Reshaping a nanobody for a mixed greasy and charged face of RlmCD

The target is RlmCD, a bacterial enzyme that methylates uracils in 23S ribosomal RNA; the chain shown may be only one domain of it. The binder is a nanobody, a single antibody domain that reaches its target mainly through three loops, CDR1, CDR2 and CDR3. All structures and binding outcomes here are computed, and none has been measured in a laboratory.

Target sequence: MARQGLRPDVVVLDPPRRGCAREALDAVIAMKAPRLVYVSCEPGTLARDLRYLAIRGYQVREVQPVDMFPWTHHVESIVLMTNSGLKGK
Starting binder sequence: EVQLVESGGGLVQAGESLRLSCAASGSTDFLLLQGWYRQPPGKQREGVAAILIVGRAHYAESVKGRFAISKANAKNTVYLQMNSLRPEDTAVYYCKVRQIGSSYWGQGTQVTVSS

The predicted pose of the binder on its target:
Amino acid sequence: MARQGLRPDVVVLDPPRRGCAREALDAVIAMKAPRLVYVSCEPGTLARDLRYLAIRGYQVREVQPVDMFPWTHHVESIVLMTNSGLKGK
Amino acid sequence: EVQLVESGGGLVQAGESLRLSCAASGSTDFLLLQGWYRQPPGKQREGVAAILIVGRAHYAESVKGRFAISKANAKNTVYLQMNSLRPEDTAVYYCKVRQIGSSYWGQGTQVTVSS
Repeated sequence: MARQGLRPDVVVLDPPRRGCAREALDAVIAMKAPRLVYVSCEPGTLARDLRYLAIRGYQVREVQPVDMFPWTHHVESIVLMTNSGLKGK
Repeated sequence: EVQLVESGGGLVQAGESLRLSCAASGSTDFLLLQGWYRQPPGKQREGVAAILIVGRAHYAESVKGRFAISKANAKNTVYLQMNSLRPEDTAVYYCKVRQIGSSYWGQGTQVTVSS
């Protein structure tokens, strides 16, 4: 789980297959970053964690699978989420 | 806006090596994915290698063990080390970067591998 000491405009999450701990998601939400980037190798925990973040106002804007190699399975996805309430509306 | 300049292509013999570079300039914040594609003569463009913002690399099966992608964040440059080149690696190689909401391509650099 990637946690930095700054409060940037974007937070990057790169959890293991089991996804983020609840406490880590709560800490990320408390940072109030308007954008999150979630790098995932496991669809089940991605879906769980995105649902939790969605309840807290983060909306999925873009999903970029790493699919440049058409004869292989997707190994990872990069998900962009935004929280428009944190931009003052 | 991001501009990409590839370099390092050329003509080599089978079994030799080349190192491609892709220098990014402009608004280079937050590059989510940097990668290399190639277009062999008469074929569609295909993915070769990619490196994610978190540093993990992925490769096409046909180049695993022979090619290595790396990046130098301080220089906004991504590299493709191509070893044990084969005639079928002959292609125009393109650098691609992806930011939030946008993608950019380089102009391409020719790699020709003669037997």

Residues are numbered sequentially along each chain, not by an antibody scheme.

The site poses a mixed chemical problem. Target strands present greasy side chains, among them V10, V37, I78 and L80, while acidic D14, E62 and E76 sit close by. A binder has to cover the greasy patches and also answer the negative charges. In the starting model, CDR1 and CDR2 of the binder cover much of the greasy surface. R56 in CDR2 forms salt bridges with target D14 and E76, and R98 in CDR3 forms one with target E62. The starting binder is the first template, and each design below changes the template current at that point.

Design 1 makes the change F30S in CDR1. On the matter of F30S, predicted binding is essentially unaffected. In the template, the F30 ring rests against target V10 and V37. The small, polar S30 makes no steady contact with the target, and the salt bridge between binder R98 and target E62 also drops out of the model. The lost contacts would suggest a penalty, so they do not explain the tie. The template stays as it was.

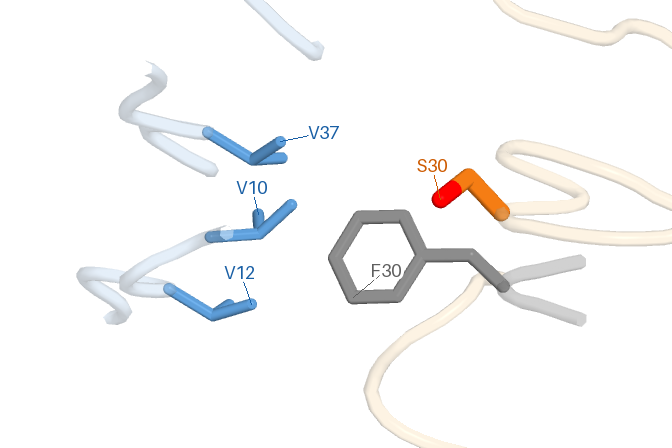
F30S beside target V10, V12 and V37, with the old side chain in gray, the new one in orange and the target in blue. These views use one predicted model apiece and draw its polar contacts as dashes; the discussion ignores those that don't recur across predictions.

Design 2 makes the change I100P in CDR3. With I100P, binding is predicted to come out stronger than for the template. Both the old isoleucine and the new proline lie against target L80, so the greasy contact survives. Elsewhere, binder L52 gains a contact with target I78. Proline stiffens a chain, but the contacts cannot show whether that matters here, and they leave the gain largely unexplained. P100 is carried forward in a new template.

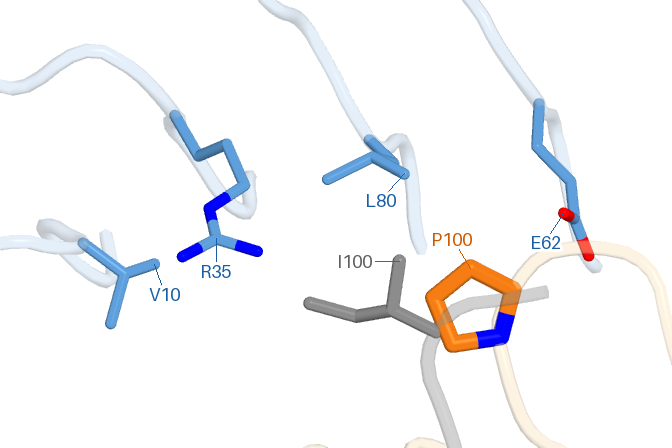
I100P in CDR3, near target V10, R35, E62 and L80.

Design 3 makes the change L33I in CDR1. Carrying L33I, the binder is probably no different in strength from the template, according to the model. L33 touches target V66; I33 touches Q64 and I78 instead. Leucine and isoleucine are equally greasy and equal in size, so one set of contacts may simply stand in for the other. The template is kept, with L33 in place.

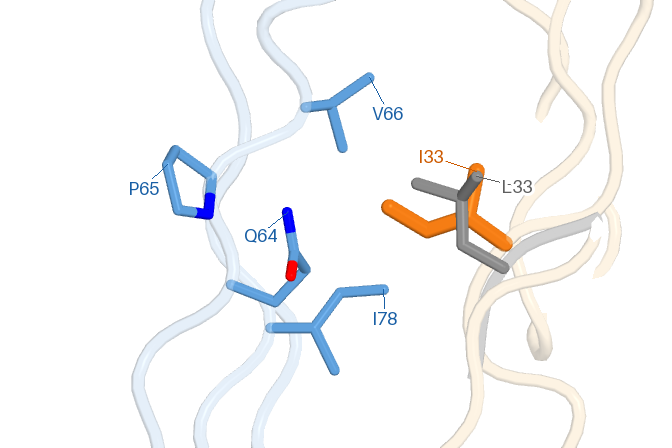
L33I in CDR1, near target Q64, P65, V66 and I78.

Design 4 makes the change V54I in CDR2. Where V54I is made, the binder's predicted affinity slips. V54 sits against target D14 and V39. I54 keeps both and adds V12, while binder L52 loses its contact with target E76. An extra greasy contact therefore does not bring a gain. One inference is that the space beside D14 suits a side chain no larger than valine. V54 remains in the template.

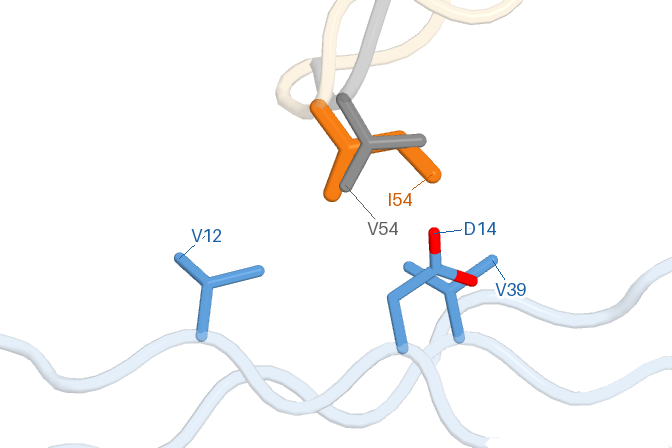
V54I in CDR2, near target V12, D14 and V39.

Design 5 makes the change V54L at the same position. With V54L, the predicted hold of the binder on the target loosens greatly. L54 reaches V12 and D14 but gives up V39. The disturbance spreads: R98 loses its salt bridge with target E62, R56 no longer rests against E76, and L52 leaves I78. New contacts from I53, R98 and Q99 do not make up for this. The extra bulk of leucine is a likely cause. The template does not change.

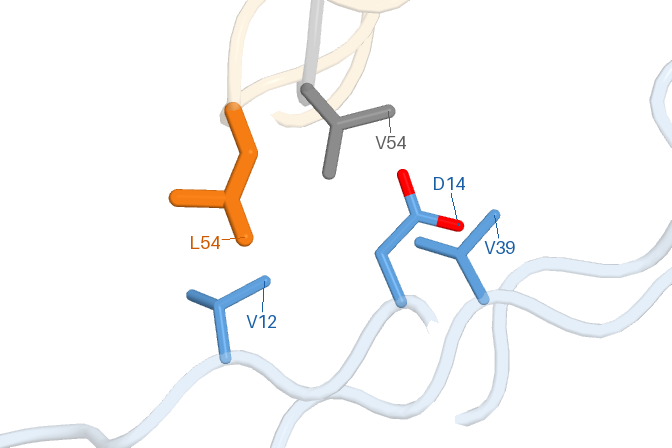
V54L in CDR2, near target V12, D14 and V39.

Design 6 makes the change R56W in CDR2. On the matter of R56W, binding suffers badly in the prediction. R56 is the binder's positive charge between two target acids, with salt bridges to D14 and E76. Tryptophan is large, aromatic and uncharged, and the model cannot place W56 reliably. The likely reason for the drop is that nothing is left at this position to answer the two negative charges. R56 stays in the template.

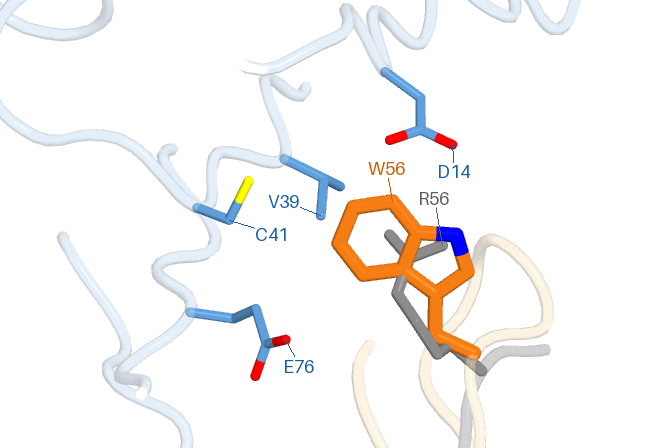
R56W in CDR2, near target D14, V39, C41 and E76.

Design 7 makes the change R98K in CDR3. With R98K, binding is predicted to come out stronger than for the template. K98 keeps the positive charge, the salt bridge with target E62 and the contact with Q64, but loses the hydrogen bond to Q64. Two contacts elsewhere also go, L52 with I78 and H58 with V66. The contacts show what is preserved, not why the result improves. K98 joins P100 in the new template.

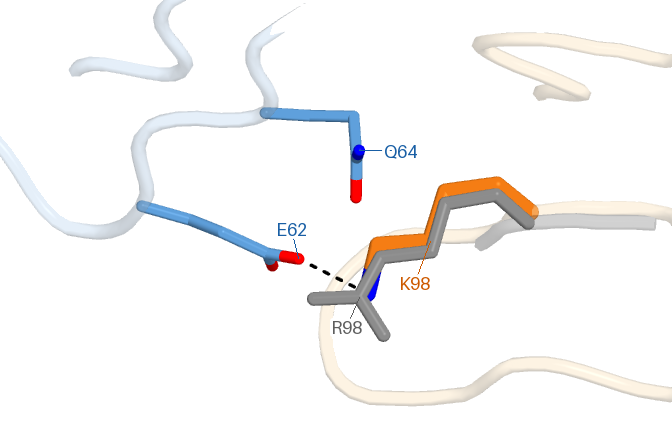
R98K in CDR3, near target E62 and Q64.

Design 8 makes the change L33V in CDR1. Carrying L33V, the binder is probably weaker than the template, by the model's estimate. In this template L33 lies against target I78, and V33 makes only a faint contact there. Binder F30, L32 and H58 each lose a contact as well, with L80, V37 and F69 respectively. Valine is one carbon shorter than leucine, so it probably fills the greasy space less well. The template keeps L33.

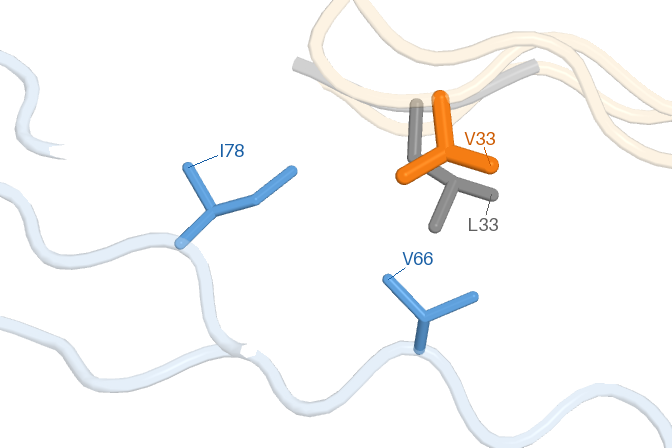
L33V in CDR1, near target V66 and I78.

Design 9 makes the change H58G in CDR2. Where H58G is made, predicted affinity falls sharply. H58 rests against target F69 and E76 and hydrogen-bonds to E76. Glycine has no side chain to do either job, and the model gives no dependable placement for G58. Losing both the aromatic ring and the polar contact is the likely cause. H58 is retained in the template.

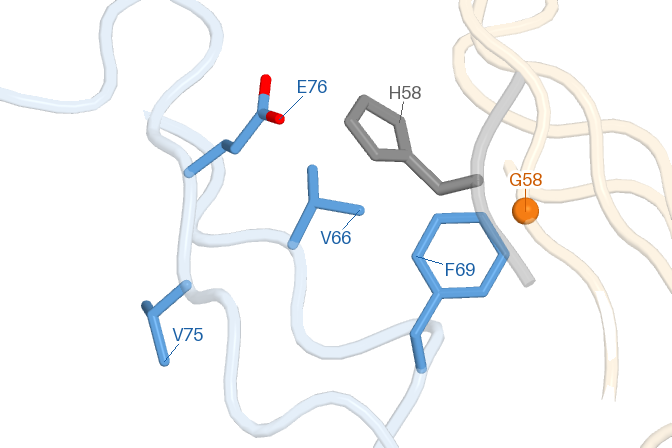
H58G in CDR2, near target V66, F69, V75 and E76.

Design 10 makes two changes together, F30L + L52F. With F30L + L52F, the binder's hold on the target is predicted to loosen greatly. L30 keeps V10 and V37 but loses L80. F52 keeps V66 and E76 and adds V39, while D29 gains a salt bridge with target R35 and I53 reaches V12. More contacts thus accompany a much poorer result, and the contacts do not explain it. This design alone cannot say which change is to blame. Neither enters the template.

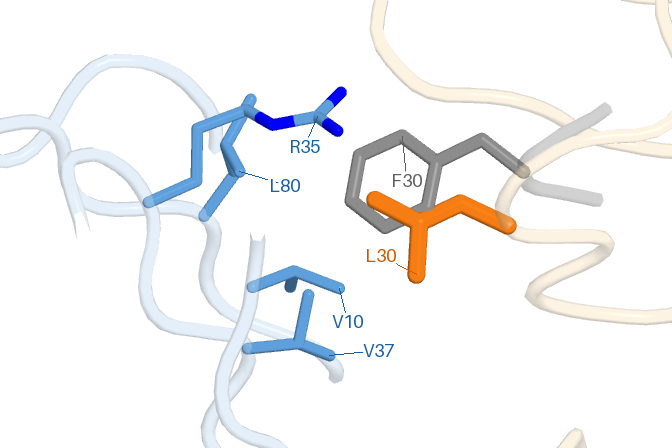
F30L from the F30L + L52F design, near target V10, R35, V37 and L80.

Design 11 makes the change V54L again, now in the template with P100 and K98. On the matter of V54L, predicted binding again suffers badly. L54 touches V12 but loses both D14 and V39, I53 gains V12, and F30 loses L80. The salt bridge at position 98 is not among the losses this time, so its loss is not needed for the penalty. Excess size at position 54 remains the simplest inference. V54 stays.

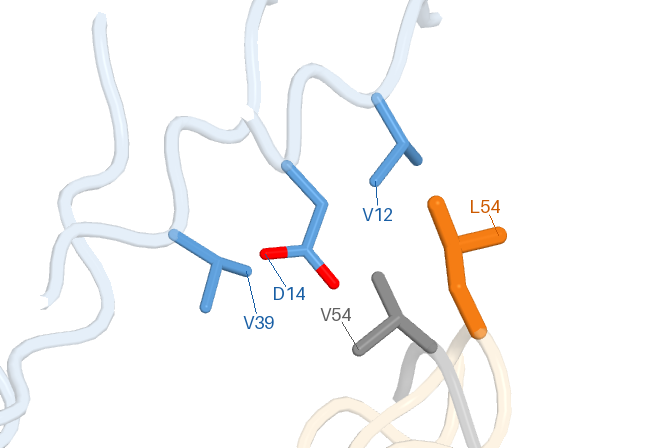
V54L in the later template, near target V12, D14 and V39.

Design 12 makes two changes together, L33I + L52I. With L33I + L52I, binding is predicted to come out stronger than for the template. I33 keeps I78 and adds Q64 and V66. I52 keeps V66 and trades E76 for greasy I78. H58 also gains V66, while L32 loses V37 and V54 loses V39. The fuller greasy contact with V66 and I78 may help, but the pair cannot be separated here. Both isoleucines enter the new template.

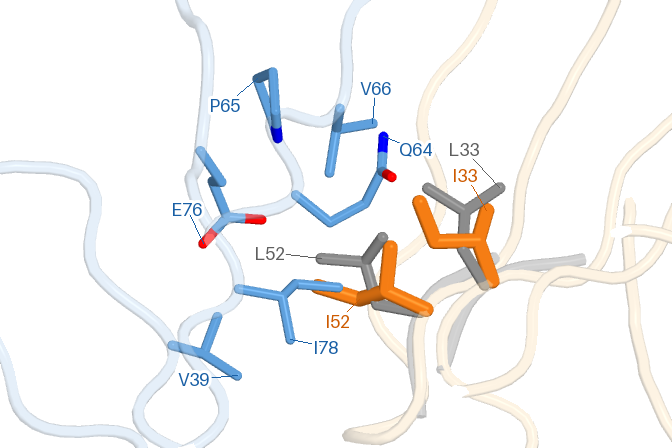
L33I + L52I, near target V39, Q64, P65, V66, E76 and I78.

Design 13 makes two changes together, L32I + I33V, both in CDR1. Carrying L32I + I33V, the binder is probably weaker than the template, as modelled. L32 sits against target I78, and I32 only grazes it. V33 loses V66 and keeps weak contacts with Q64 and I78. Thinner greasy contact is the likely reason. The share due to each change is unresolved, though valine also did poorly at position 33 in design 8. The template keeps L32 and I33.

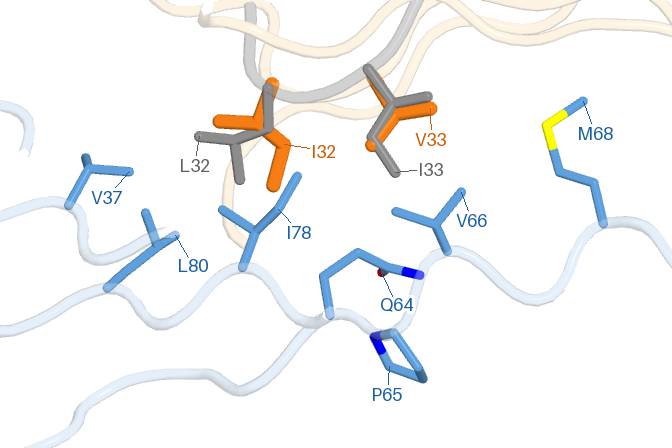
L32I + I33V, near target V37, Q64, P65, V66, M68, I78 and L80.

Design 14 makes the change V54K in CDR2. Where V54K is made, predicted affinity drops steeply. K54 touches V12 and D14, F30 gains R35 and I53 gains V12. Lysine could in principle pair with an acid, yet the model shows no salt bridge between K54 and D14. Like the other replacements here, lysine is larger than valine, which may be the shared fault. V54 stays in the template.

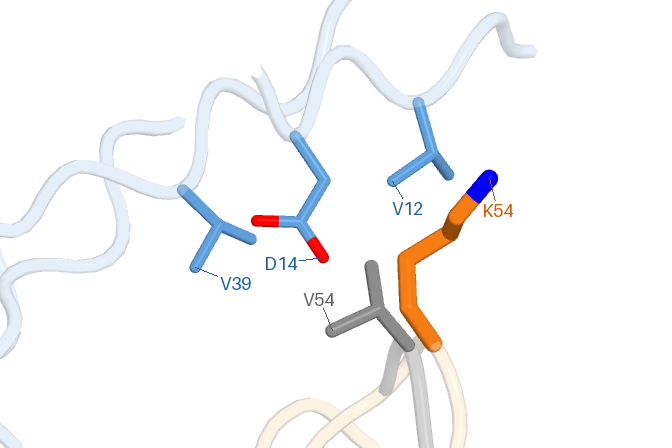
V54K in CDR2, near target V12, D14 and V39.

Design 15 makes the change F30L in CDR1, this time without L52F. With F30L, the binder's hold on the target is predicted to tighten. L30 keeps V10 and V37 and gives up L80. Nearby, D29 gains a salt bridge with target R35, and V54 regains V39. A smaller greasy side chain seems to suffice at position 30, and the added charge pairing may contribute. L30 is carried forward in a new template.

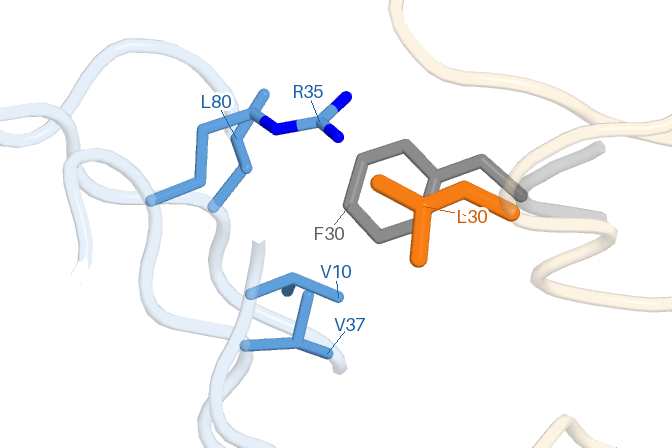
F30L made on its own, near target V10, R35, V37 and L80.

Design 16 makes the change D29Y in CDR1. On the matter of D29Y, predicted binding is essentially unaffected. D29 holds a salt bridge with target R35. Y29 has no negative charge and makes only light contact with D9, V10 and R35. The salt bridge may therefore add little, or the tyrosine's light contacts may offset its loss. The template is kept, with D29.

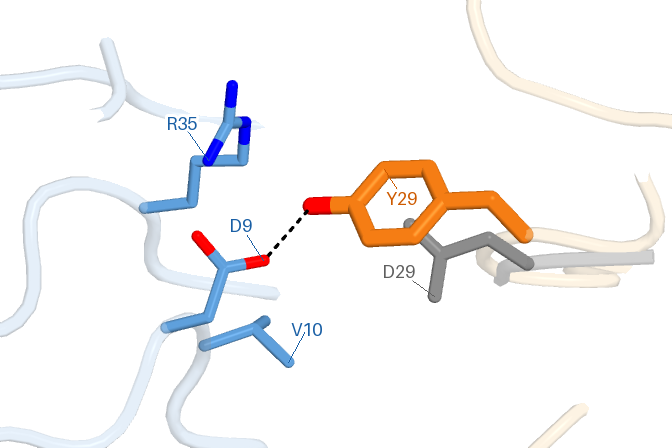
D29Y in CDR1, near target D9, V10 and R35.

The overall best is design 15, which carries F30L, L33I, L52I, R98K and I100P. It is predicted to bind far more strongly than the starting binder, and its modelled interface is confident.

Final binder sequence: EVQLVESGGGLVQAGESLRLSCAASGSTDLLLIQGWYRQPPGKQREGVAAIIIVGRAHYAESVKGRFAISKANAKNTVYLQMNSLRPEDTAVYYCKVKQPGSSYWGQGTQVTVSS

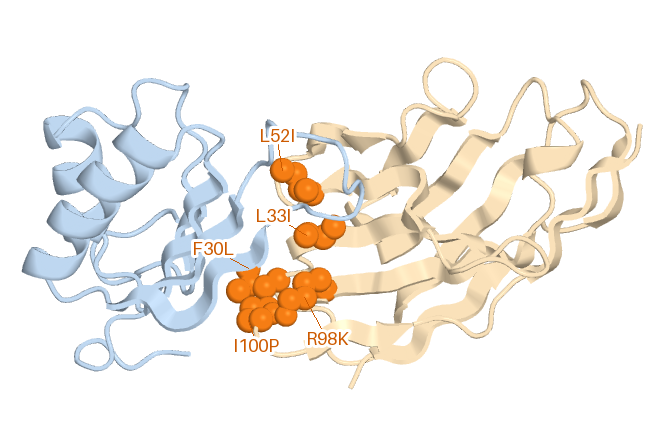
The whole final complex, with the target in pale blue, the binder in pale orange and the side chains that differ from the start as orange spheres.

What this target wants from a binder, as far as the predictions go, is snug greasy contact framed by well-placed charge. In CDR2, they favor a positive arginine at position 56, facing target D14 and E76, and a histidine at 58, beside E76. Losing either side chain is very costly in the tested changes. Position 54 favors compact valine: isoleucine is worse, and leucine and lysine are far worse, even where they add contacts.

Across the greasy strands, the predictions favor leucine at 30 and isoleucine at 33 and 52. The evidence has limits. Serine at 30 tied with phenylalanine in the first template, isoleucine at 33 tied when made alone, and the gain at 33 and 52 came from a pair. Valine at 33 is best avoided. Phenylalanine at 52 is suspect, since it was tested only alongside F30L, which later did well without it in a different template.

In CDR3, lysine at 98 keeps the charge pairing with E62, and proline at 100 keeps the contact with L80; both are favored, for reasons the contacts do not settle. At position 29, aspartate and tyrosine look interchangeable. The broader lesson is that counting contacts is a poor guide here: size and charge that suit the spot matter more in these predictions than added reach.